The surface covered by this nanobody lay on an SH3 domain-containing protein from Pseudomonadota. Its strands offered tryptophans, a tyrosine and a proline, while its loops added further nonpolar side chains and several charged groups, mostly acidic.

Target sequence: MHYIFPDGTFVIATKSYQRFYDDPIVLKAGEAALPIGGKETDIEGWLWCRGDDGREGWVPESWLRQDGSRRIAIRDYNAIELSVASGDRLALIFSEGGYLFCRSREGETGWLPDGIMRLDAGN

Starting nanobody sequence: QVQLQESGGGLVQPGGSLRLSCAASGTGFRIGSMGWYRQAPGKERELVASISRSWRENYAESVEGRFTISRDNVKNTLYLQMNSLKPEDTAMYYCRDYVTNSWGQGTQVTVSS

The two are predicted to dock like this:
């Protein structure tokens, strides 16, 4: 499920997390993504895809339109994750299917699993 | 093909602890949901604990509070910390990768006085 958060919403990492993929799939709107298998059983709405340049990654299904046997990105998408240390504080932009899209203090954006994040109730 | 290798099983007294490991390797491995299952003689394989790609943990009621699942992306290893072990926990324990539906060959845990 996709949810957009008000400006000034922050999250705090409750654990350290190292991203696994340094060069995952990137799509521009209109580019094809080929689903090549892999479906999360505990997280709805993500497909493992390969782009035309051979990069692979998890892509939200709702960010793809079906065109015959192909899937076409309906917006720009970058699968890159952030790595964080426990206690790091990040701006929360939106969530999608168990993942948070965040901005670090250094201005980098990327995904983080929500299971290691909590909302910063103190704002 | 994804390869899963469990280790860390053994014989332990009631109340003891063990830590299971499941090393993942091979072509096609993708970070996704993984889990631990167990099978005692004459019983069906049952879910013990799972961890989603988003690091959400899930536990069977019989082990909640005693077992902890975790994973290490750097080592591609899934863990199961088992504390306060009971004779009822005796089983062959299996690691599963949900993305490829791959299973390890299992590691035996035996809890007896």
């Amino acid at each position: 499920m996709h949810y957009i958060f008000p400006d000034g919403t922050f999250v705090i990492a409750t654990k350290s997390y190292q991203r696994f993929y340094d060069d995952p799939i990137v799509l521009k709107a209109g580019e094809a993504a080929l689903p090549i298998g892999g479906k999360e059983t505990d997280i709805e709405g993500w497909l493992w895809c390969r782009g035309d340049d051979g990069r692979e990654g998890w892509v939200p299904e709702s960010w793809l339109r079906q065109d015959g046997s192909r899937r076409i990105a309906i917006r720009d998408y970058n699968a890159i994750e952030l790595s964080v240390a426990s206690g790091d504080r990040l701006a929360l932009i939106f969530s999608e299917g168990g993942y948070l899209f965040c901005r670090s203090r250094e201005g980098e954006t990327g995904w983080l699993p929500d299971g290691i994040m909590r909302l910063d109730a103190g704002n | 093909q994804v390869q899963l290798q469990e280790s860390g099983g053994g014989l332990v007294q009631p109340g003891g602890s063990l830590r299971l490991s499941c090393a993942a390797s091979g072509t096609g491995f993708r970070i996704g949901s993984m889990g631990w299952y167990r099978q005692a003689p004459g019983k069906e394989r049952e879910l013990v604990a799972s961890i989603s790609r988003s690091w959400r943990e899930n536990y069977a009621e019989s082990v909640e509070g005693r077992f902890t699942i975790s994973r290490d992306n750097v080592k591609n290893t899934l863990y199961l910390q088992m504390n306060s072990l009971k004779p009822e926990d005796t089983a062959m324990y299996y690691c599963r990768d949900y993305v490829t539906n791959s299973w390890g060959q299992g590691t035996q845990v035996t809890v007896s006085s």

None of these binders was made or assayed; all structures and binding effects are predictions. Residues are numbered sequentially along each chain, not by an antibody scheme, and belong to the binder unless assigned to the target. Each mutant was compared with the parent, the best design up to that point.

## Mutant 1: R56Y

R56, in CDR2, formed a salt bridge with target D114. Replacing it with tyrosine was predicted to diminish binding. The new residue hydrogen-bonded to target D114 and lay against target D114 and G115, but a neutral side chain probably could not make up for the lost charge pair.

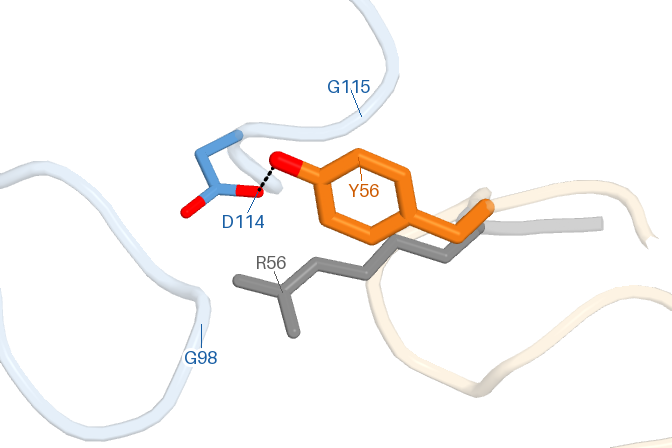
R56Y near target G98, D114 and G115, with the old side chain gray, the new one orange and target residues blue. These views use one predicted model apiece and draw its polar contacts as dashes; only those that persist from model to model count as bonds in the text.

## Mutant 2: R53Y+R56K+E57Y

In CDR2, R53, R56 and E57 formed salt bridges with target E40, D114 and K15, respectively, and R53 also rested against target W46, W58 and Y99. The mutant was far less likely to bind, by the model. It could not be placed reliably, perhaps because so much charge pairing was disturbed at once.

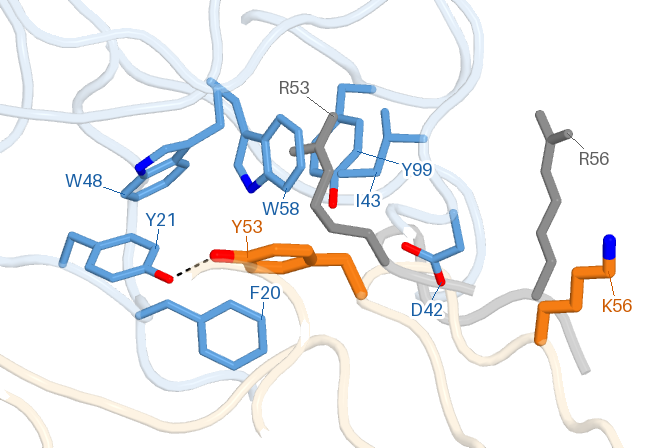
R53Y+R56K, with target D42, I43, W58 and Y99.

## Mutant 3: I31A+S33T+Y98R

In CDR1, I31 touched target F20 and Y21, and S33 hydrogen-bonded to target E40; Y98 of CDR3 met target T41. Predicted binding was essentially unchanged, and the parent stayed. A31 retained only target F20, T33 bonded to target D42, and R98 hardly reached the surface. Opposing effects may have cancelled.

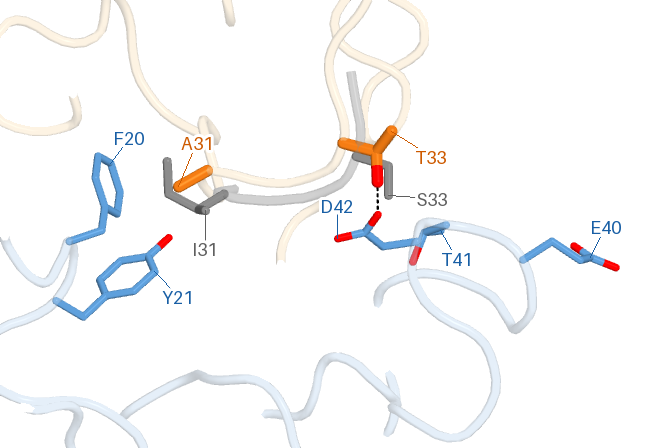
I31A+S33T beside target F20, Y21, E40 and D42.

## Mutant 4: S52V+W55I+R56S

Within CDR2, S52 touched target I43, W55 covered target Y17, P113, G115 and I116, and R56 paired with target D114. This combination was predicted to bind much worse. No dependable arrangement emerged; giving up both a broad ring and a salt bridge was a plausible cause.

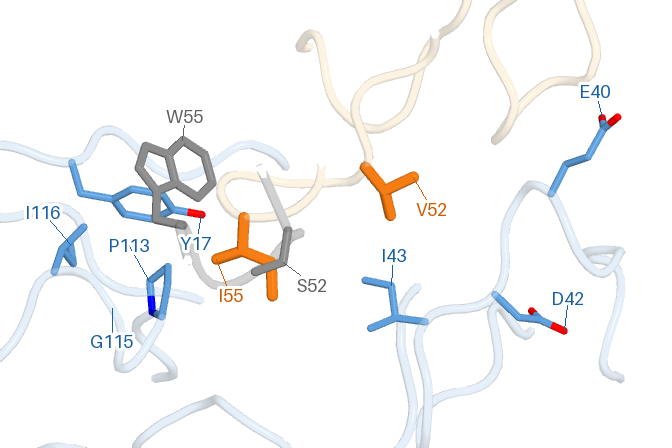
S52V+W55I among target Y17, I43, P113 and I116.

## Mutant 5: G32V+S50D+S52N

G32 of CDR1 grazed target E40, S50 of CDR2 had no consistent partner, and S52 leaned on target I43. The model rated binding far less likely and left the geometry unresolved. Added bulk, or a new carboxylate near the acidic target loop, may have been responsible.

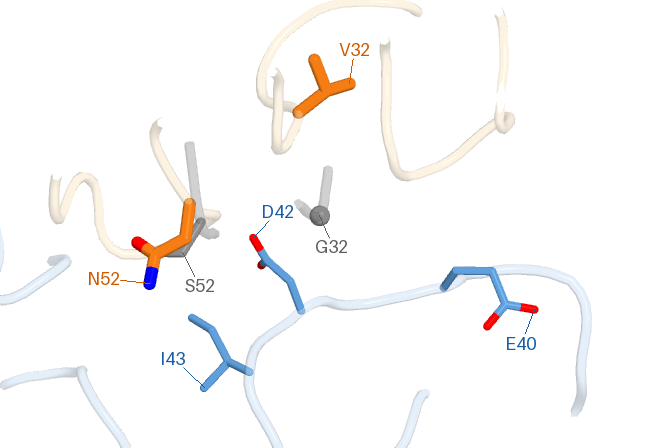
G32V+S52N near target E40, D42 and I43.

## Mutant 6: W55M

W55 lay across target Y17, P113, G115 and I116. With methionine there, the design was about as likely to bind, by the model, and the edit was not kept. The flexible nonpolar chain reached the same residues, apparently standing in for the ring, although framework N73 lost its hydrogen bond to the backbone of target Q18.

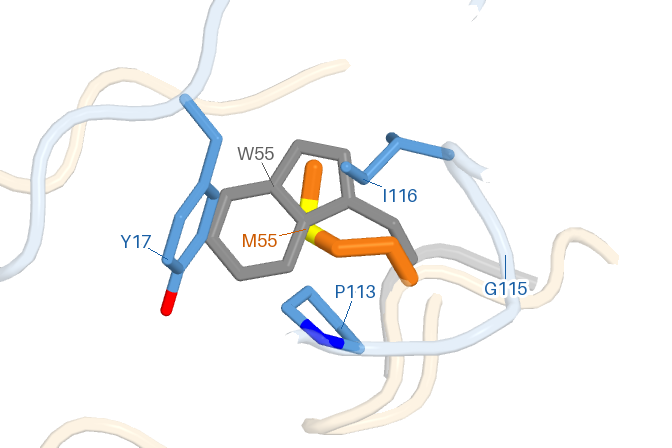
W55M against target Y17, P113, G115 and I116.

## Mutant 7: I31A

I31 contacted target F20 and Y21, and its backbone hydrogen-bonded to target Y21 and W58. Alanine alone was predicted to boost binding, and this mutant became the parent. A31 kept only the contact with target F20, so its contacts did not explain the gain; a smaller side chain may have let CDR1 settle more comfortably. The other edits in mutant 3 had presumably offset this benefit.

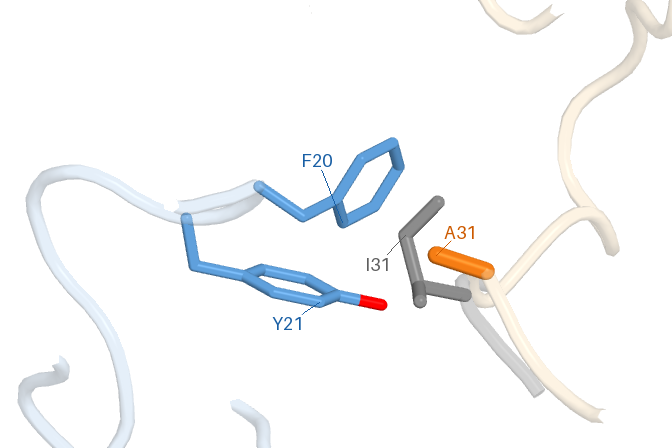
I31A beside target F20 and Y21.

## Mutant 8: W55F

In the new parent, W55 rested on target Y17, P113 and I116. The phenylalanine version was predicted to bind worse. It kept those partners and added target G115, while R30 gained a backbone bond to target W58 and N73 lost its bond to target Q18. Methionine had incurred that same loss without penalty, so the cause remained unclear.

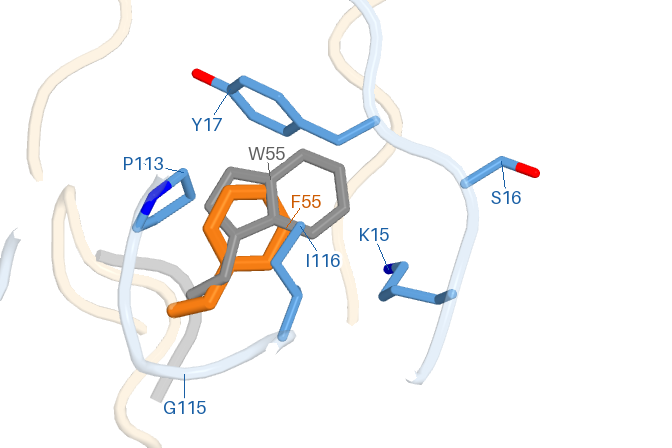
W55F with target Y17, P113, G115 and I116.

## Mutant 9: G32A+S33V+R56K

G32 skimmed target D42, S33 hydrogen-bonded to it, and R56 paired with target D114. Together the edits were predicted to diminish binding sharply. The binder's position became uncertain, possibly because valine removed a hydroxyl and crowded the acidic loop, though no edit was isolated.

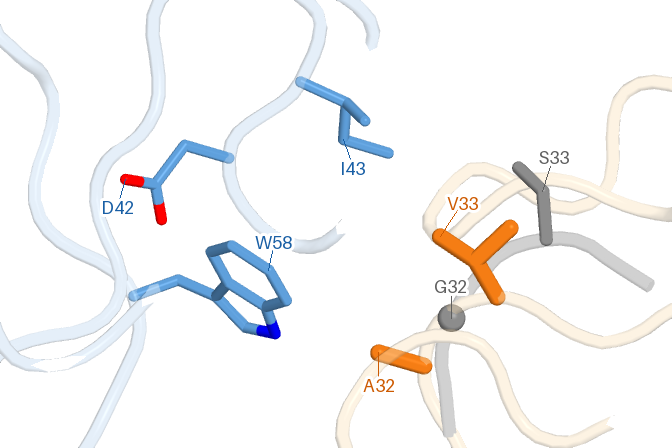
G32A+S33V near target D42, I43 and W58.

## Mutant 10: S33D+R53G+Y98L

S33 bonded to target D42, R53 lay against target W58 and Y99, and Y98 brushed target E40 and D42. By the model, this mutant was much less likely to bind. No trustworthy complex resulted. Aspartate may have repelled the acidic loop, while glycine left nothing to cover the aromatic surface.

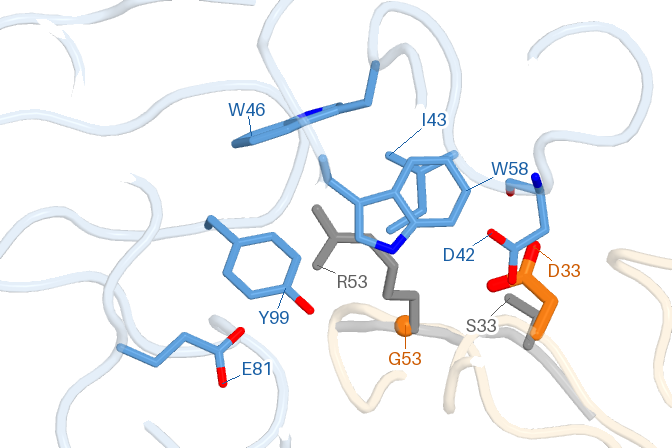
S33D+R53G laid onto the parent's pose, with target D42, W58 and Y99.

## Mutant 11: G32I+S33D+E57R

G32 and S33 sat by target D42, and E57 formed a salt bridge with target K15. Much worse binding was predicted. The new contacts could not be established, but in the parent's arrangement both introduced charges would have faced charges of the same sign.

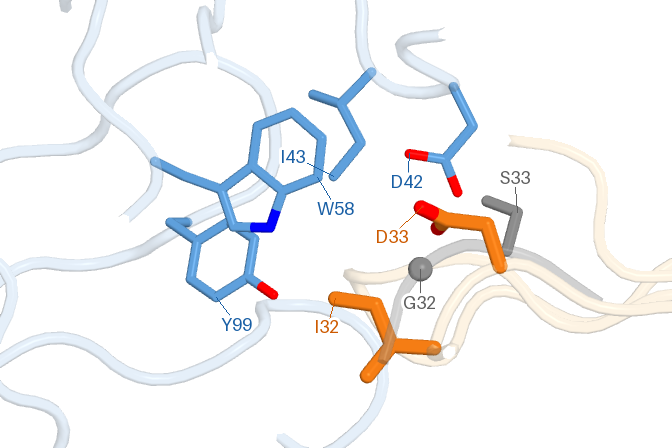
G32I+S33D superimposed on the parent's pose, near target D42, I43 and W58.

## Mutant 12: R30Q

R30, in CDR1, lay on target W48 and bonded through its backbone to target Y21. Glutamine was predicted to diminish binding greatly. Both contacts survived, yet N73 parted from target F20 and V99 from target W58. Arginine's positive charge, well suited to a tryptophan face, may have helped to seat the whole binder.

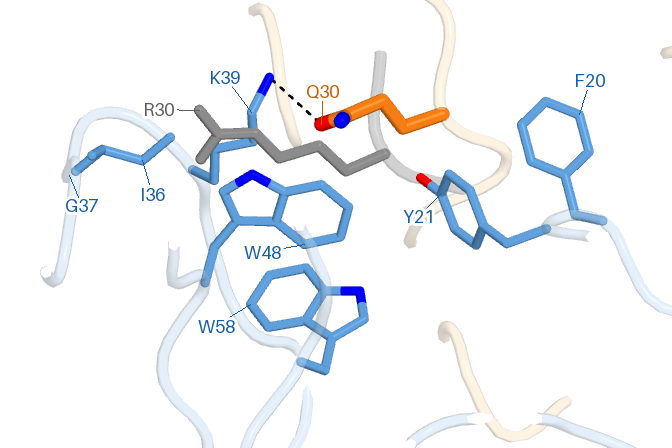
R30Q among target F20, Y21, W48 and W58.

## Mutant 13: W55R

W55 covered the largely nonpolar patch of target Y17, P113 and I116. Arginine made binding far less likely, by the model, and no clear binding mode remained. Burying a charge on this patch was probably too costly.

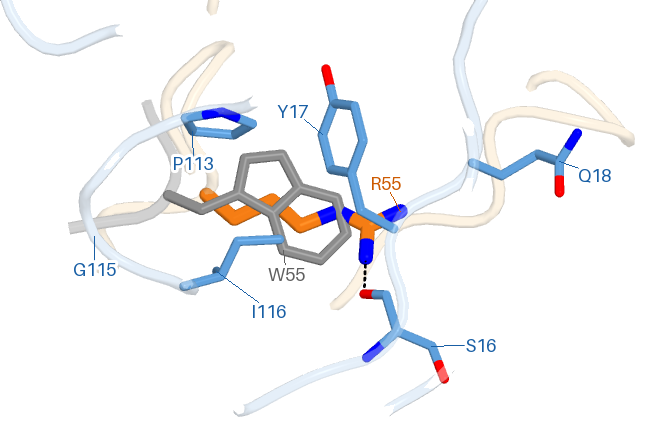
W55R near target Y17, P113 and I116.

## Mutant 14: G32Y+W55Y+E57A

G32 just reached target D42, W55 occupied its nonpolar patch, and E57 paired with target K15. The mutant was predicted to bind far worse. Y32 met target W58 and Y55 held the patch, but the salt bridge vanished and framework V74 left target Q18. The new ring contact apparently could not offset the other changes.

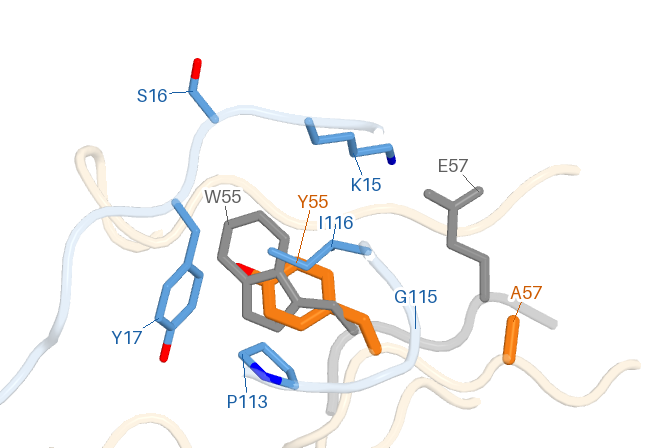
W55Y+E57A with target K15, Y17, P113 and I116.

## Mutant 15: A31L

A31 touched target F20. Enlarging it to leucine was predicted to diminish binding. L31 still met target F20, which gained N76 as a neighbor but lost F29. As with isoleucine, the extra bulk seemed to suit this position less well than a methyl group.

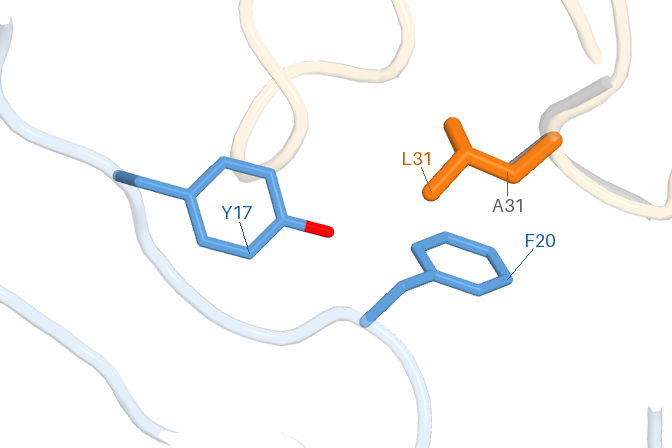
A31L beside target Y17 and F20.

## Mutant 16: R30K+G32L+W55S

R30 rested on target W48, G32 grazed target D42, and W55 spanned target Y17, P113 and I116. The model judged this mutant much less likely to bind and gave it no settled placement. Lysine preserved the charge, but serine was probably too small for the patch, and leucine may have crowded CDR1.

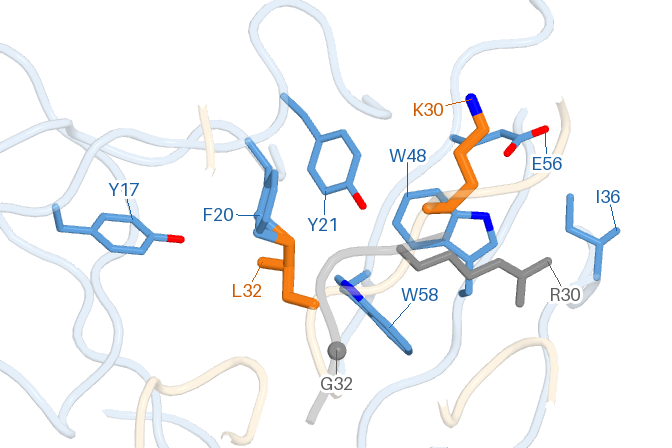
R30K+G32L near target Y21, W48 and W58.

## Mutant 17: A31G+S54N+Y98N

A31 touched target F20, and Y98 lightly met the acidic loop. S54 of CDR2 lay against target G98, Y99 and P113 and hydrogen-bonded to target D114 and G115. The mutant was predicted to bind better and became the parent.

N54 kept serine's partners, reached target I43 and added a hydrogen bond to the backbone of target G98. N98 bonded to target T41, G31 scarcely met target F20, and the backbone bond of R30 moved from target Y21 to target W58. The longer reach of the amide at 54 plausibly helped, but the gain belonged to the three edits jointly.

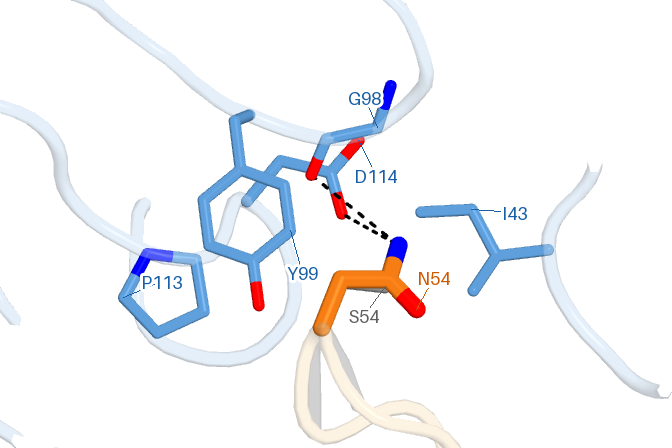
S54N among target I43, G98, Y99, P113 and D114.

## Mutant 18: G31K+S50F+S52Y

G31 had only glancing contact with target F20, as did S50 and S52 with target D42. The larger side chains were predicted to diminish binding. K31 gained a hydrogen bond to target Y17 and a salt bridge with target E81, but neither new ring found a firm partner. N54 lost its bond to target G98 and its contact with target P113, suggesting that the added bulk unsettled CDR2.

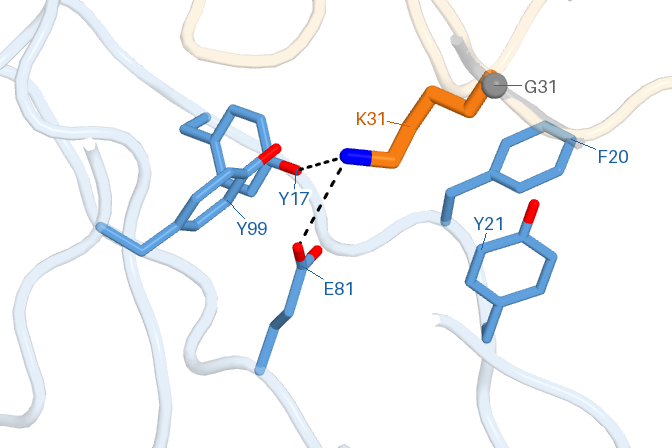
G31K with target Y17, F20, Y21 and E81.

## Mutant 19: F29Y+S33G+T100S

F29 of CDR1 lay against target F20, S33 hydrogen-bonded to target E40 and D42, and T100 of CDR3 had no lasting partner. By the model, the mutant was more likely to bind, and all three edits were kept. Y29 stayed on target F20, G33 bonded through its backbone to target E40, S100 remained unengaged, and N73 gained packing against target Q18. Glycine may have eased the fit beside the acidic loop, although its share could not be separated.

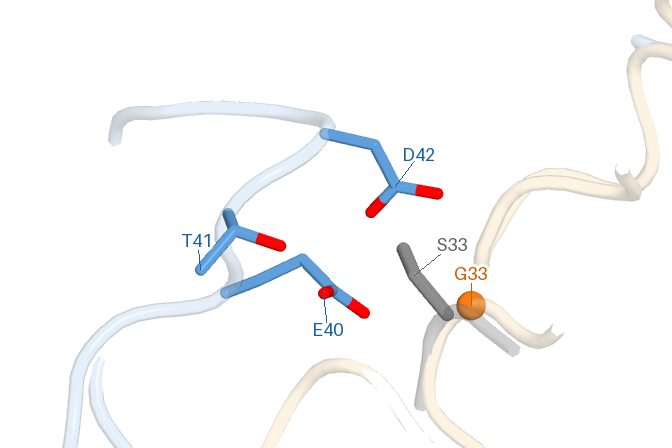
S33G beside target E40, T41 and D42.

## What the target wanted

Mutant 19 was the best design overall. It carried F29Y+I31G+S33G+S54N+Y98N+T100S and was predicted to bind far better than the starting nanobody, with a confidently modelled interface.

Final sequence: QVQLQESGGGLVQPGGSLRLSCAASGTGYRGGGMGWYRQAPGKERELVASISRNWRENYAESVEGRFTISRDNVKNTLYLQMNSLKPEDTAMYYCRDNVSNSWGQGTQVTVSS

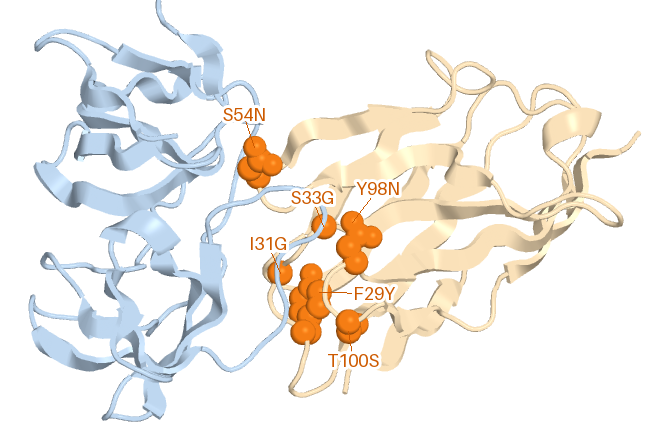
The final complex, with the target pale blue, the binder pale orange and side chains that differ from the start as orange spheres.

The predictions favored a CDR2 that combined packing with matched charges. R53 lay across target E40, I43, W46, W58 and Y99, and N54 hydrogen-bonded to target G98, D114 and G115. Position 55 called for a large nonpolar side chain over target Y17, P113 and I116: tryptophan or methionine served, whereas phenylalanine did less well. R56 and E57 supplied opposite charges for target D114 and K15.

In CDR1, the predictions favored an aromatic residue at 29 against target F20, arginine at 30 against target W48 and W58, and small residues from 31 to 33, a preference isolated only at 31. Framework N73 and V74 at target Q18, and V99 at target W58, completed the interface.

The model disfavored a charge at 55, bulk at 31, and the neutral replacements tried for R30 and R56. Combined edits also argued, less directly, against enlarging G32 or S52, replacing R53 or E57, and placing aspartate beside target E40 and D42.